# Side-chain swaps in an antibody Fv directed at Sulfolobaceae ubiquitin

The target is ubiquitin from Sulfolobaceae.

Target sequence: MVEVRFKGPLSQFFGASVSVQDCGEVSELLAKLDKGGTLTKEGKIRPGLLVLINGKDWRLHLGPVGLTDIVEVIPVNHGG

Starting Fv, numbered sequentially along each chain: VH: QVQLVQSGAEVKKPGASVKVSCETSGYTFTFFDISWVRQAPGHGLEWMGWIYPYSGDTNYAQKLQGRVTMTTDTSTSTAYMELRSLRSDDTAVYYCARSAPQTYLLRYWGQGTLVTVSS VL: DIQMTQSPSSVSASVGDRVTITCRASQGISSELAWFQHKPGKAPKLLIYAADNLLSGVPSRFSGSGSGTDFTLTISSLQPEDFATYYCQQSYSDSITFGQGTRLEIK

Co-folded model of the target and the binder:
Amino acid sequence: MVEVRFKGPLSQFFGASVSVQDCGEVSELLAKLDKGGTLTKEGKIRPGLLVLINGKDWRLHLGPVGLTDIVEVIPVNHGG
Amino acid sequence: QVQLVQSGAEVKKPGASVKVSCETSGYTFTFFDISWVRQAPGHGLEWMGWIYPYSGDTNYAQKLQGRVTMTTDTSTSTAYMELRSLRSDDTAVYYCARSAPQTYLLRYWGQGTLVTVSS
Amino acid sequence: DIQMTQSPSSVSASVGDRVTITCRASQGISSELAWFQHKPGKAPKLLIYAADNLLSGVPSRFSGSGSGTDFTLTISSLQPEDFATYYCQQSYSDSITFGQGTRLEIK
Repeated sequence: MVEVRFKGPLSQFFGASVSVQDCGEVSELLAKLDKGGTLTKEGKIRPGLLVLINGKDWRLHLGPVGLTDIVEVIPVNHGG
Repeated sequence: QVQLVQSGAEVKKPGASVKVSCETSGYTFTFFDISWVRQAPGHGLEWMGWIYPYSGDTNYAQKLQGRVTMTTDTSTSTAYMELRSLRSDDTAVYYCARSAPQTYLLRYWGQGTLVTVSS
Repeated sequence: DIQMTQSPSSVSASVGDRVTITCRASQGISSELAWFQHKPGKAPKLLIYAADNLLSGVPSRFSGSGSGTDFTLTISSLQPEDFATYYCQQSYSDSITFGQGTRLEIK
């Protein structure tokens, strides 16, 4: 199970941590978890989110998210 | 695992058209661009264009505008590239390639399709 | 379109040599540069992405550097399997371009 951690206001909406069966690329995984288009639109991660895989920008993680990877989703605006 | 499997080799005469297929598996087909890239004998890699299956949006290389059409069939997770008015210098290996997420980096490639155009 | 110019066009080298290949973009592309290895009869193989990130499973003798317009691929000690043609690809623009290629041949 891949662990997905939501920070700031997202943690209240999605929970602080969610375990997910592997869904391939991180954008596919977030689309599976999404509620009302908060995380993705048309298969793309929305601007205004910092998504980290094992502490690094998700774009530097080419390929599927593995079972031992930790995904963090952090809103990067003023937190409003 | 991500796979892109292309249709078999084609032999065509000048003036004909060719349509190459790229059947994908192991990922969400509509989330990623599919590019087509060719390599003529003795030449480098040449990008031909991409299609985004979610929207059907395309972007074609300037030199191929008017001769190329890229389409998809989401029910079969298959991309197609059609090149019209073939000439001998269209002889090449044609590749499909899937982008990395939200980039134009060509991460995953099909095995290639040889298209030969000769009289 | 962003033009990518590779240098040199070809290199003759021996097993164990250090080889450096450069790629220059006609405009700034930040670090949106990848390197591919291409052998006849095979699909291009991604080696390096985002200028200096080694793809998992690629040998550590391959490295990349650069940002902006000037980028370098280095092979620190050539192996027999490294003789191939190498291409850079910019991923900065939605109009994808490759360098013209650098053919690496055994001496």

Nothing here was measured: every structure and every effect on binding is a model's prediction.

## 1. Heavy-chain L105Y

The heavy-chain L105Y variant's affinity is estimated to be higher than that of the starting design. In CDR-H3, tyrosine rests against target L62 just as leucine did. The new contacts arise elsewhere: heavy-chain F31 reaches target S27, and heavy-chain T103 reaches target R59. The benefit may therefore come from a small adjustment in how the loops sit. This variant becomes the current lead.

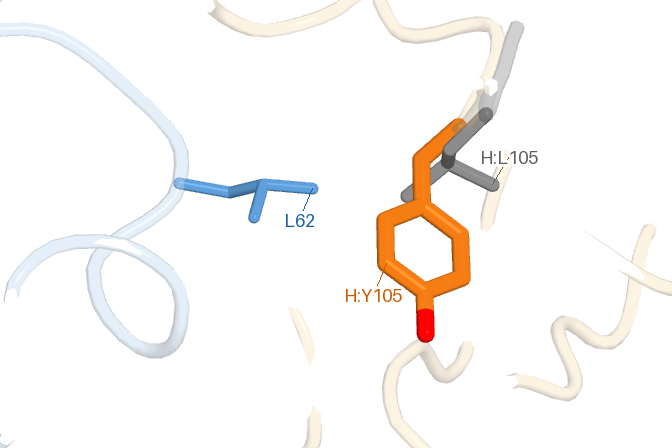
Heavy-chain L105Y beside target L62, with the old side chain in gray, the new one in orange and target residues in blue. In every panel, a dashed line is a polar contact in that particular model; the description keeps to bonds found in a majority of the models.

## 2. Heavy-chain Q102S

As a result of heavy-chain Q102S, much of the predicted affinity is lost. The CDR-H3 glutamine lies against target K44 and W58 and hydrogen-bonds to the backbone of target I45. With serine, the model cannot place the antibody reliably. Serine is also polar, but is probably too short to span the same distance. The lead keeps its glutamine.

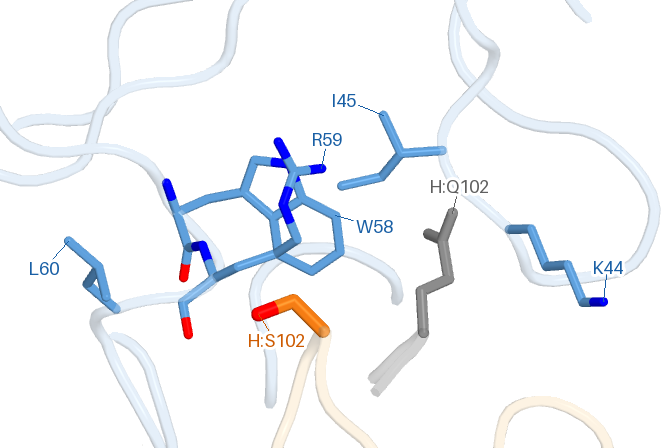
Heavy-chain Q102S laid onto the lead's pose, with target K44, I45, W58, R59 and L60.

## 3. Heavy-chain Q102D and light-chain N53H

If heavy-chain Q102D and light-chain N53H are introduced, binding is predicted to weaken sharply. No dependable binding arrangement emerges. Aspartate is shorter than glutamine and cannot donate a hydrogen bond, so it may be unable to maintain the link to target I45. Light-chain N53, in CDR-L2, only grazes target L60 in the lead, which makes it the less likely cause, though the swaps are not separated. Neither is kept.

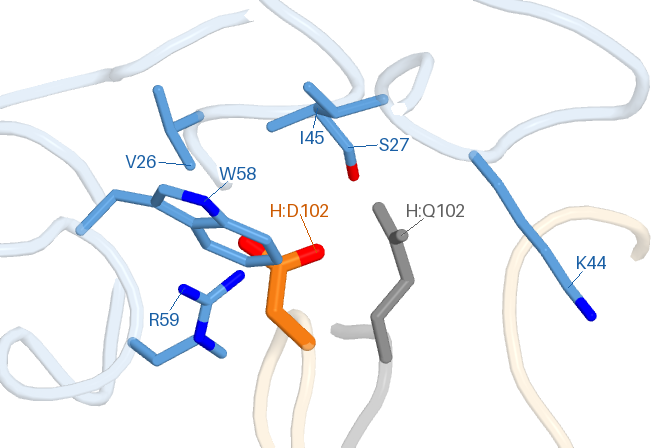
Heavy-chain Q102D laid onto the lead's pose, among target residues including K44, I45 and W58.

## 4. Heavy-chain Q102V

The heavy-chain Q102V variant is built from the current lead and is modelled as by far the weaker binder. Its position on the target is again uncertain. Valine offers a nonpolar surface that might suit target W58, but it is short and has no polar group for the I45 backbone. Hydrophobicity alone seems a poor substitute for glutamine's reach and amide, and the swap is dropped.

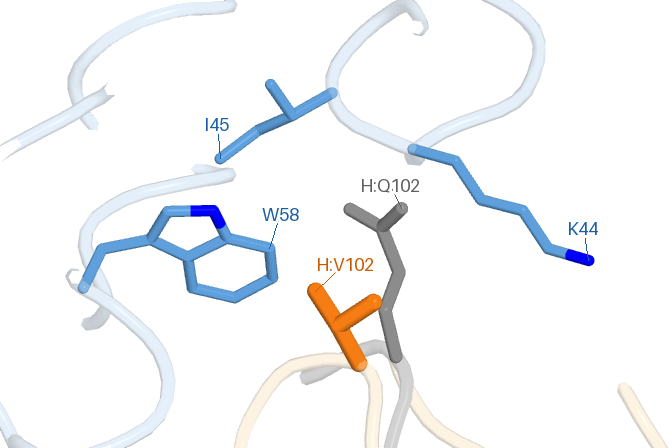
Heavy-chain Q102V laid onto the lead's pose, with target K44, I45 and W58.

## 5. Heavy-chain P101N and light-chain S31D

When heavy-chain P101N and light-chain S31D are applied, binding is expected to strengthen. The CDR-H3 proline sits against target E25 and W58. Asparagine keeps W58, exchanges E25 for S27, and adds a hydrogen bond to the backbone of target G43, which proline's side chain cannot make. Light-chain position 31, in CDR-L1, has no lasting target contact in either form. The contacts point to the asparagine, but its contribution is not isolated. Both swaps enter the current lead.

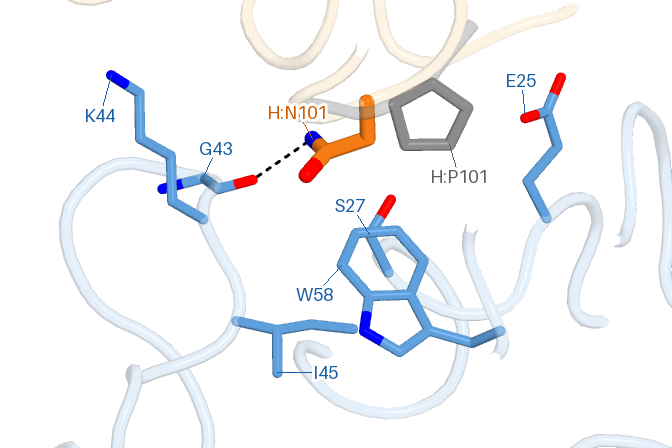
Heavy-chain P101N among target residues including E25, S27, G43 and W58.

## 6. Heavy-chain F31L and Y105I

With heavy-chain F31L and Y105I, affinity is estimated to be higher than that of the current lead. Both side chains shrink and touch less. In CDR-H1, leucine retains target E28 and G43 but gives up S27 and A31, while in CDR-H3 isoleucine only brushes target L62.

Meanwhile, heavy-chain N101 leaves target S27 and G43, hydrogen-bonds to the backbone of W58 and R59, and settles against R59. The smaller residues may let the loop find a better seat on this helical stretch, though neither can be credited alone. Both are carried forward.

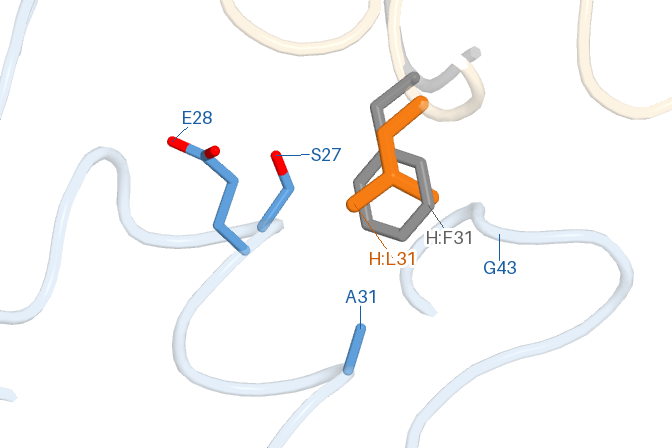
Heavy-chain F31L with target S27, E28, A31 and G43.

## 7. Heavy-chain L31E and Y52F

As a result of heavy-chain L31E and Y52F, predicted affinity falls steeply. The model finds no trustworthy placement, and either swap could be responsible. Glutamate brings a negative charge to where leucine lay against target E28 and G43, inviting repulsion from E28. In CDR-H2, Y52 leans on target K44 and hydrogen-bonds to the backbone of target E42, and phenylalanine lacks the hydroxyl for that bond. The lead is unchanged.

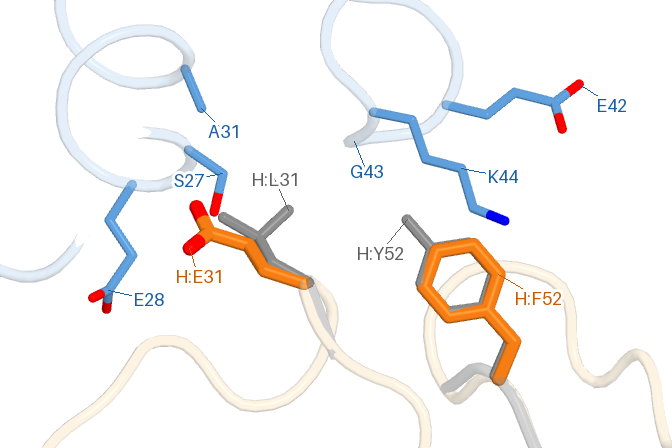
Heavy-chain L31E and Y52F laid onto the lead's pose, near target residues including E28, E42, G43 and K44.

## 8. Heavy-chain T28R and A100S

If heavy-chain T28R and A100S are introduced, binding is expected to weaken. In CDR-H1, arginine preserves the backbone hydrogen bond and close contact with target E28, but loses threonine's side-chain hydrogen bond. Despite the opposite charges, no salt bridge appears.

In CDR-H3, serine trades alanine's contact with target L62 for a hydrogen bond to target E25, while heavy-chain N101 gains a backbone hydrogen bond to E25 and touches L62. These additions apparently do not repay what is lost, and both swaps are set aside.

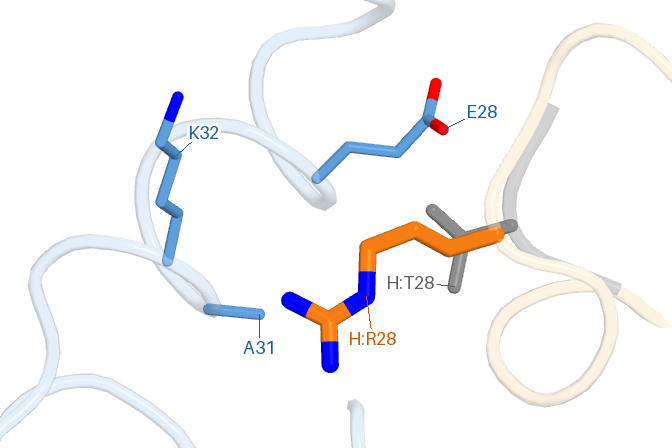
Heavy-chain T28R with target E28, A31 and K32.

## 9. Heavy-chain Q102S and Y104N

The variant with heavy-chain Q102S and Y104N, built from the current lead, is modelled as the weaker binder. This time serine can be placed: it touches target W58 but loses K44 and I45, including the hydrogen bond to the I45 backbone. Heavy-chain N101 also stops resting against target R59. Heavy-chain position 104 makes no persistent target contact either way, so serine's short reach is the likelier explanation. Neither swap is retained.

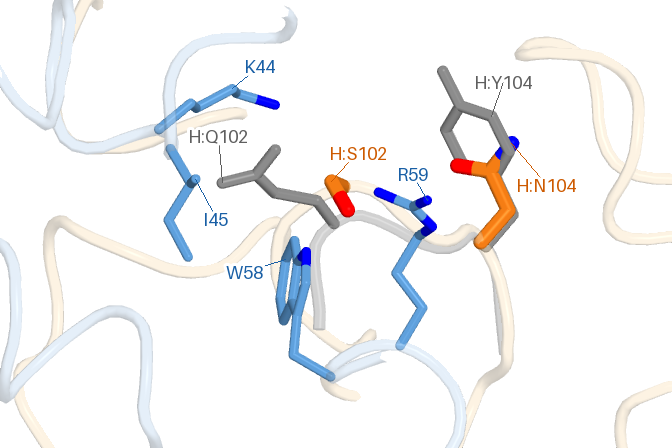
Heavy-chain Q102S and Y104N, with target K44, I45, W58 and R59.

## 10. Heavy-chain Y52L and A100G

When heavy-chain Y52L and A100G are applied, binding is predicted to weaken greatly. The antibody docks differently, with leucine against target L50 and D57 instead of tyrosine's partners, E42 and K44. Glycine has no steady contact to replace alanine's with target L62. Removing the tyrosine's ring and hydroxyl while loosening CDR-H3 may leave too little to hold the original arrangement. The lead stands.

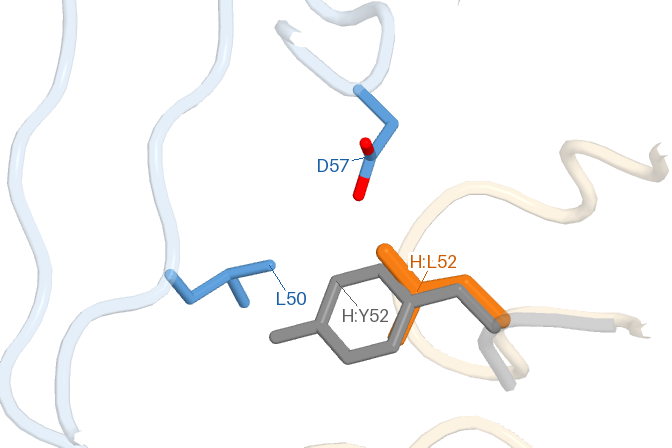
Heavy-chain Y52L with target L50 and D57, the old binder laid onto the new pose.

## 11. Heavy-chain Q102H

The heavy-chain Q102H variant's affinity is estimated to be far lower than that of the current lead. Histidine keeps target W58 but abandons K44 and I45, instead lying against R59 and hydrogen-bonding to its backbone. Heavy-chain N101 loses its hold on target W58 and its bond to R59, returning to S27 and G43, and heavy-chain I105 moves onto target L62.

Hydrogen-bonding ability is evidently not enough. The rigid ring seems unable to reach glutamine's partner and may displace its own neighbor. The swap is discarded.

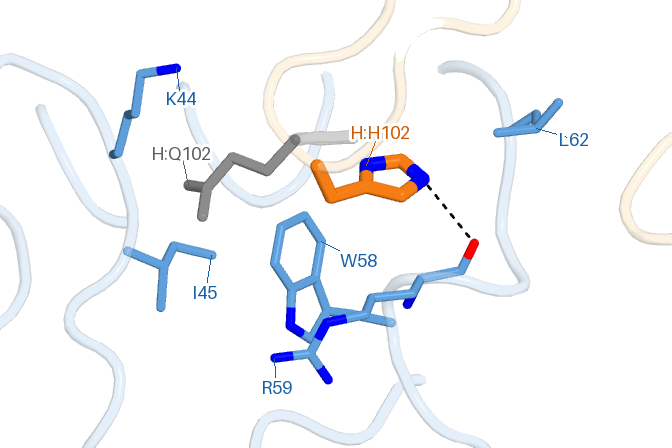
Heavy-chain Q102H with target K44, I45, W58, R59 and L62.

## 12. Heavy-chain Q102W and T103Q

As a result of heavy-chain Q102W and T103Q, a large share of the predicted affinity is lost. The model cannot settle on a bound arrangement. Tryptophan is probably too bulky for glutamine's place among target K44, I45 and W58, and the adjacent swap lengthens a side chain already touching target R59. Crowding is plausible at either position, and neither swap is adopted.

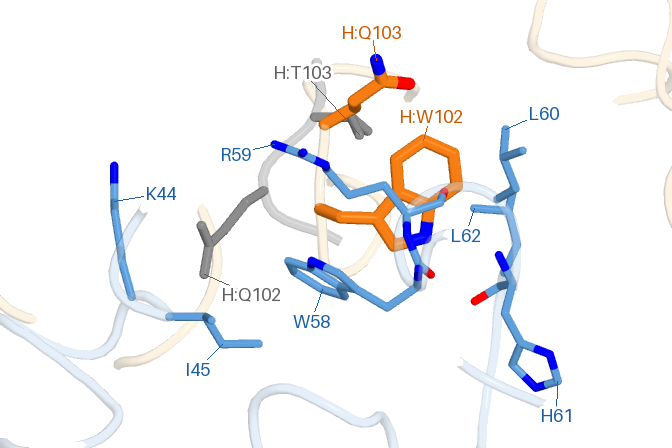
Heavy-chain Q102W and T103Q laid onto the lead's pose, near target residues including K44, I45, W58 and R59.

## 13. Heavy-chain Y54R and Y108Q

If heavy-chain Y54R and Y108Q are introduced, binding is expected to weaken. In CDR-H2, arginine covers target E42 and G43 as tyrosine did, without forming a salt bridge to E42. In CDR-H3, glutamine loses tyrosine's faint contacts with target E25, G63 and P64. These small changes do not clearly explain the decline, though flexible side chains may fit less snugly than the rings. Both tyrosines stay.

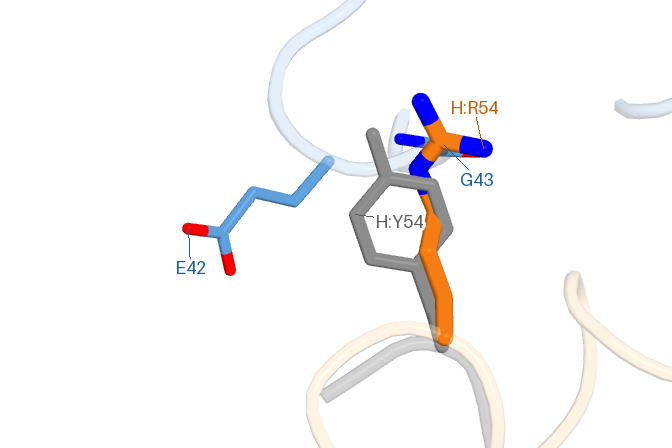
Heavy-chain Y54R with target E42 and G43.

## 14. Heavy-chain N101S and light-chain I96P

Built from the current lead, the variant with heavy-chain N101S and light-chain I96P is predicted to be the weaker binder. In the lead, asparagine hydrogen-bonds to the backbone of target W58, R59 and H61. Serine still touches W58 but bonds to S27 instead, suggesting that a lone hydroxyl cannot replace the amide's network. Light-chain position 96 has no regular target contact, although proline could alter CDR-L3 and act indirectly. Neither swap goes forward.

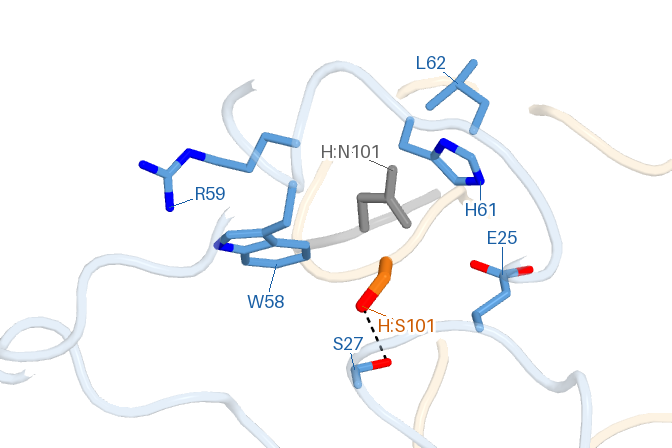
Heavy-chain N101S among target residues including S27, W58, R59 and H61.

## 15. Heavy-chain Y54N and Q102S

When heavy-chain Y54N and Q102S are applied, modelled binding weakens severely. No reliable complex is obtained. Asparagine removes the ring that covers target E42 and G43, while serine shortens the residue that reaches target K44 and I45. The decline exceeds that of variant 9, perhaps because both swaps here loosen the grip on the same target loop. The lead remains as it is.

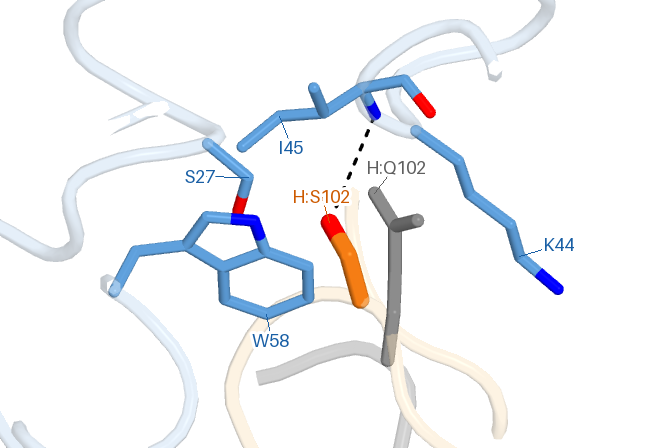
Heavy-chain Q102S with target S27, K44, I45 and W58.

## 16. Heavy-chain Y52F and R107K

With heavy-chain Y52F and R107K, affinity is estimated to be far below that of the current lead. Phenylalanine lies against target E42 and K44 but makes no hydrogen bond to the E42 backbone. In CDR-H3, lysine gains a bond to the backbone of target L62, which arginine only skimmed. The missing hydroxyl is the likelier cause, consistent with variants 7 and 10, although heavy-chain Y52 is never changed alone. Both swaps are left behind.

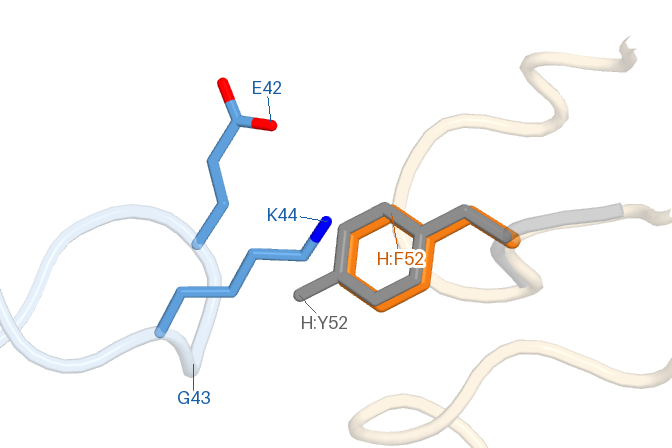
Heavy-chain Y52F with target E42, G43 and K44.

## 17. Heavy-chain A100W

As a result of heavy-chain A100W, predicted affinity drops heavily. Alanine's methyl group sits against target L62, whereas tryptophan leaves the model without a credible placement. The large indole probably cannot fit between CDR-H3 and the target, so alanine is retained.

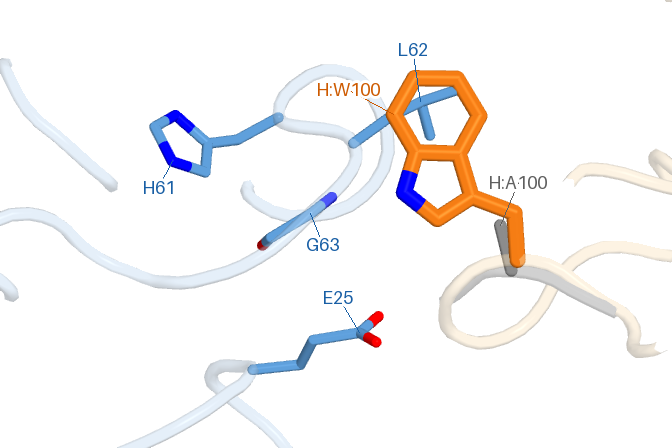
Heavy-chain A100W laid onto the lead's pose, with target E25, H61, L62 and G63.

## The resulting design

The best design is variant 6, which differs from the start by heavy-chain F31L, P101N and L105I and light-chain S31D. It is predicted to bind far better than the starting Fv, although its modelled interface is only moderately certain.

Final sequence: VH: QVQLVQSGAEVKKPGASVKVSCETSGYTFTLFDISWVRQAPGHGLEWMGWIYPYSGDTNYAQKLQGRVTMTTDTSTSTAYMELRSLRSDDTAVYYCARSANQTYILRYWGQGTLVTVSS VL: DIQMTQSPSSVSASVGDRVTITCRASQGISDELAWFQHKPGKAPKLLIYAADNLLSGVPSRFSGSGSGTDFTLTISSLQPEDFATYYCQQSYSDSITFGQGTRLEIK

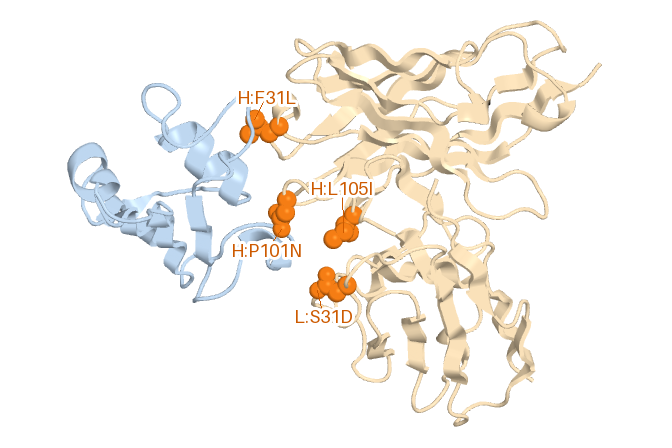
The final complex, with the target in pale blue, the binder in pale orange and side chains that differ from the start as orange spheres.

## What this target wants from a binder

The predictions favor side chains that reach the target's exposed backbone. Heavy-chain Q102 has the strongest support: it bonds to target I45 while lying against K44 and W58, and every replacement tried fares worse. Beside it, asparagine is favored at heavy-chain 101, bonding to target W58, R59 and H61. Tyrosine is favored at heavy-chain 52 for its bond to target E42, and at 54 for covering E42 and G43, though the evidence for these three positions comes from paired swaps.

Around this core, the predictions favor modest, uncharged side chains: heavy-chain T28 and L31 against target E28, T103 against target R59, and a small A100 against target L62. Heavy-chain 105 need not be aromatic. Other contacts persist but are untested: heavy-chain R98 forms a salt bridge with target E25, heavy-chain F32 lies against E25 and E28, light-chain Y49 bonds to the backbone of target L60, and light-chain Y49 and L55 cover target L62.

The predictions argue against bulk at heavy-chain 100, against shorter or ring-shaped residues at 102, and against losing the hydroxyl at 52. A negative charge facing target E28 is suspect, and arginines placed near target E28 or E42 yield no salt bridge. On this surface, the right length and hydrogen-bond geometry appear to matter more than added size or charge.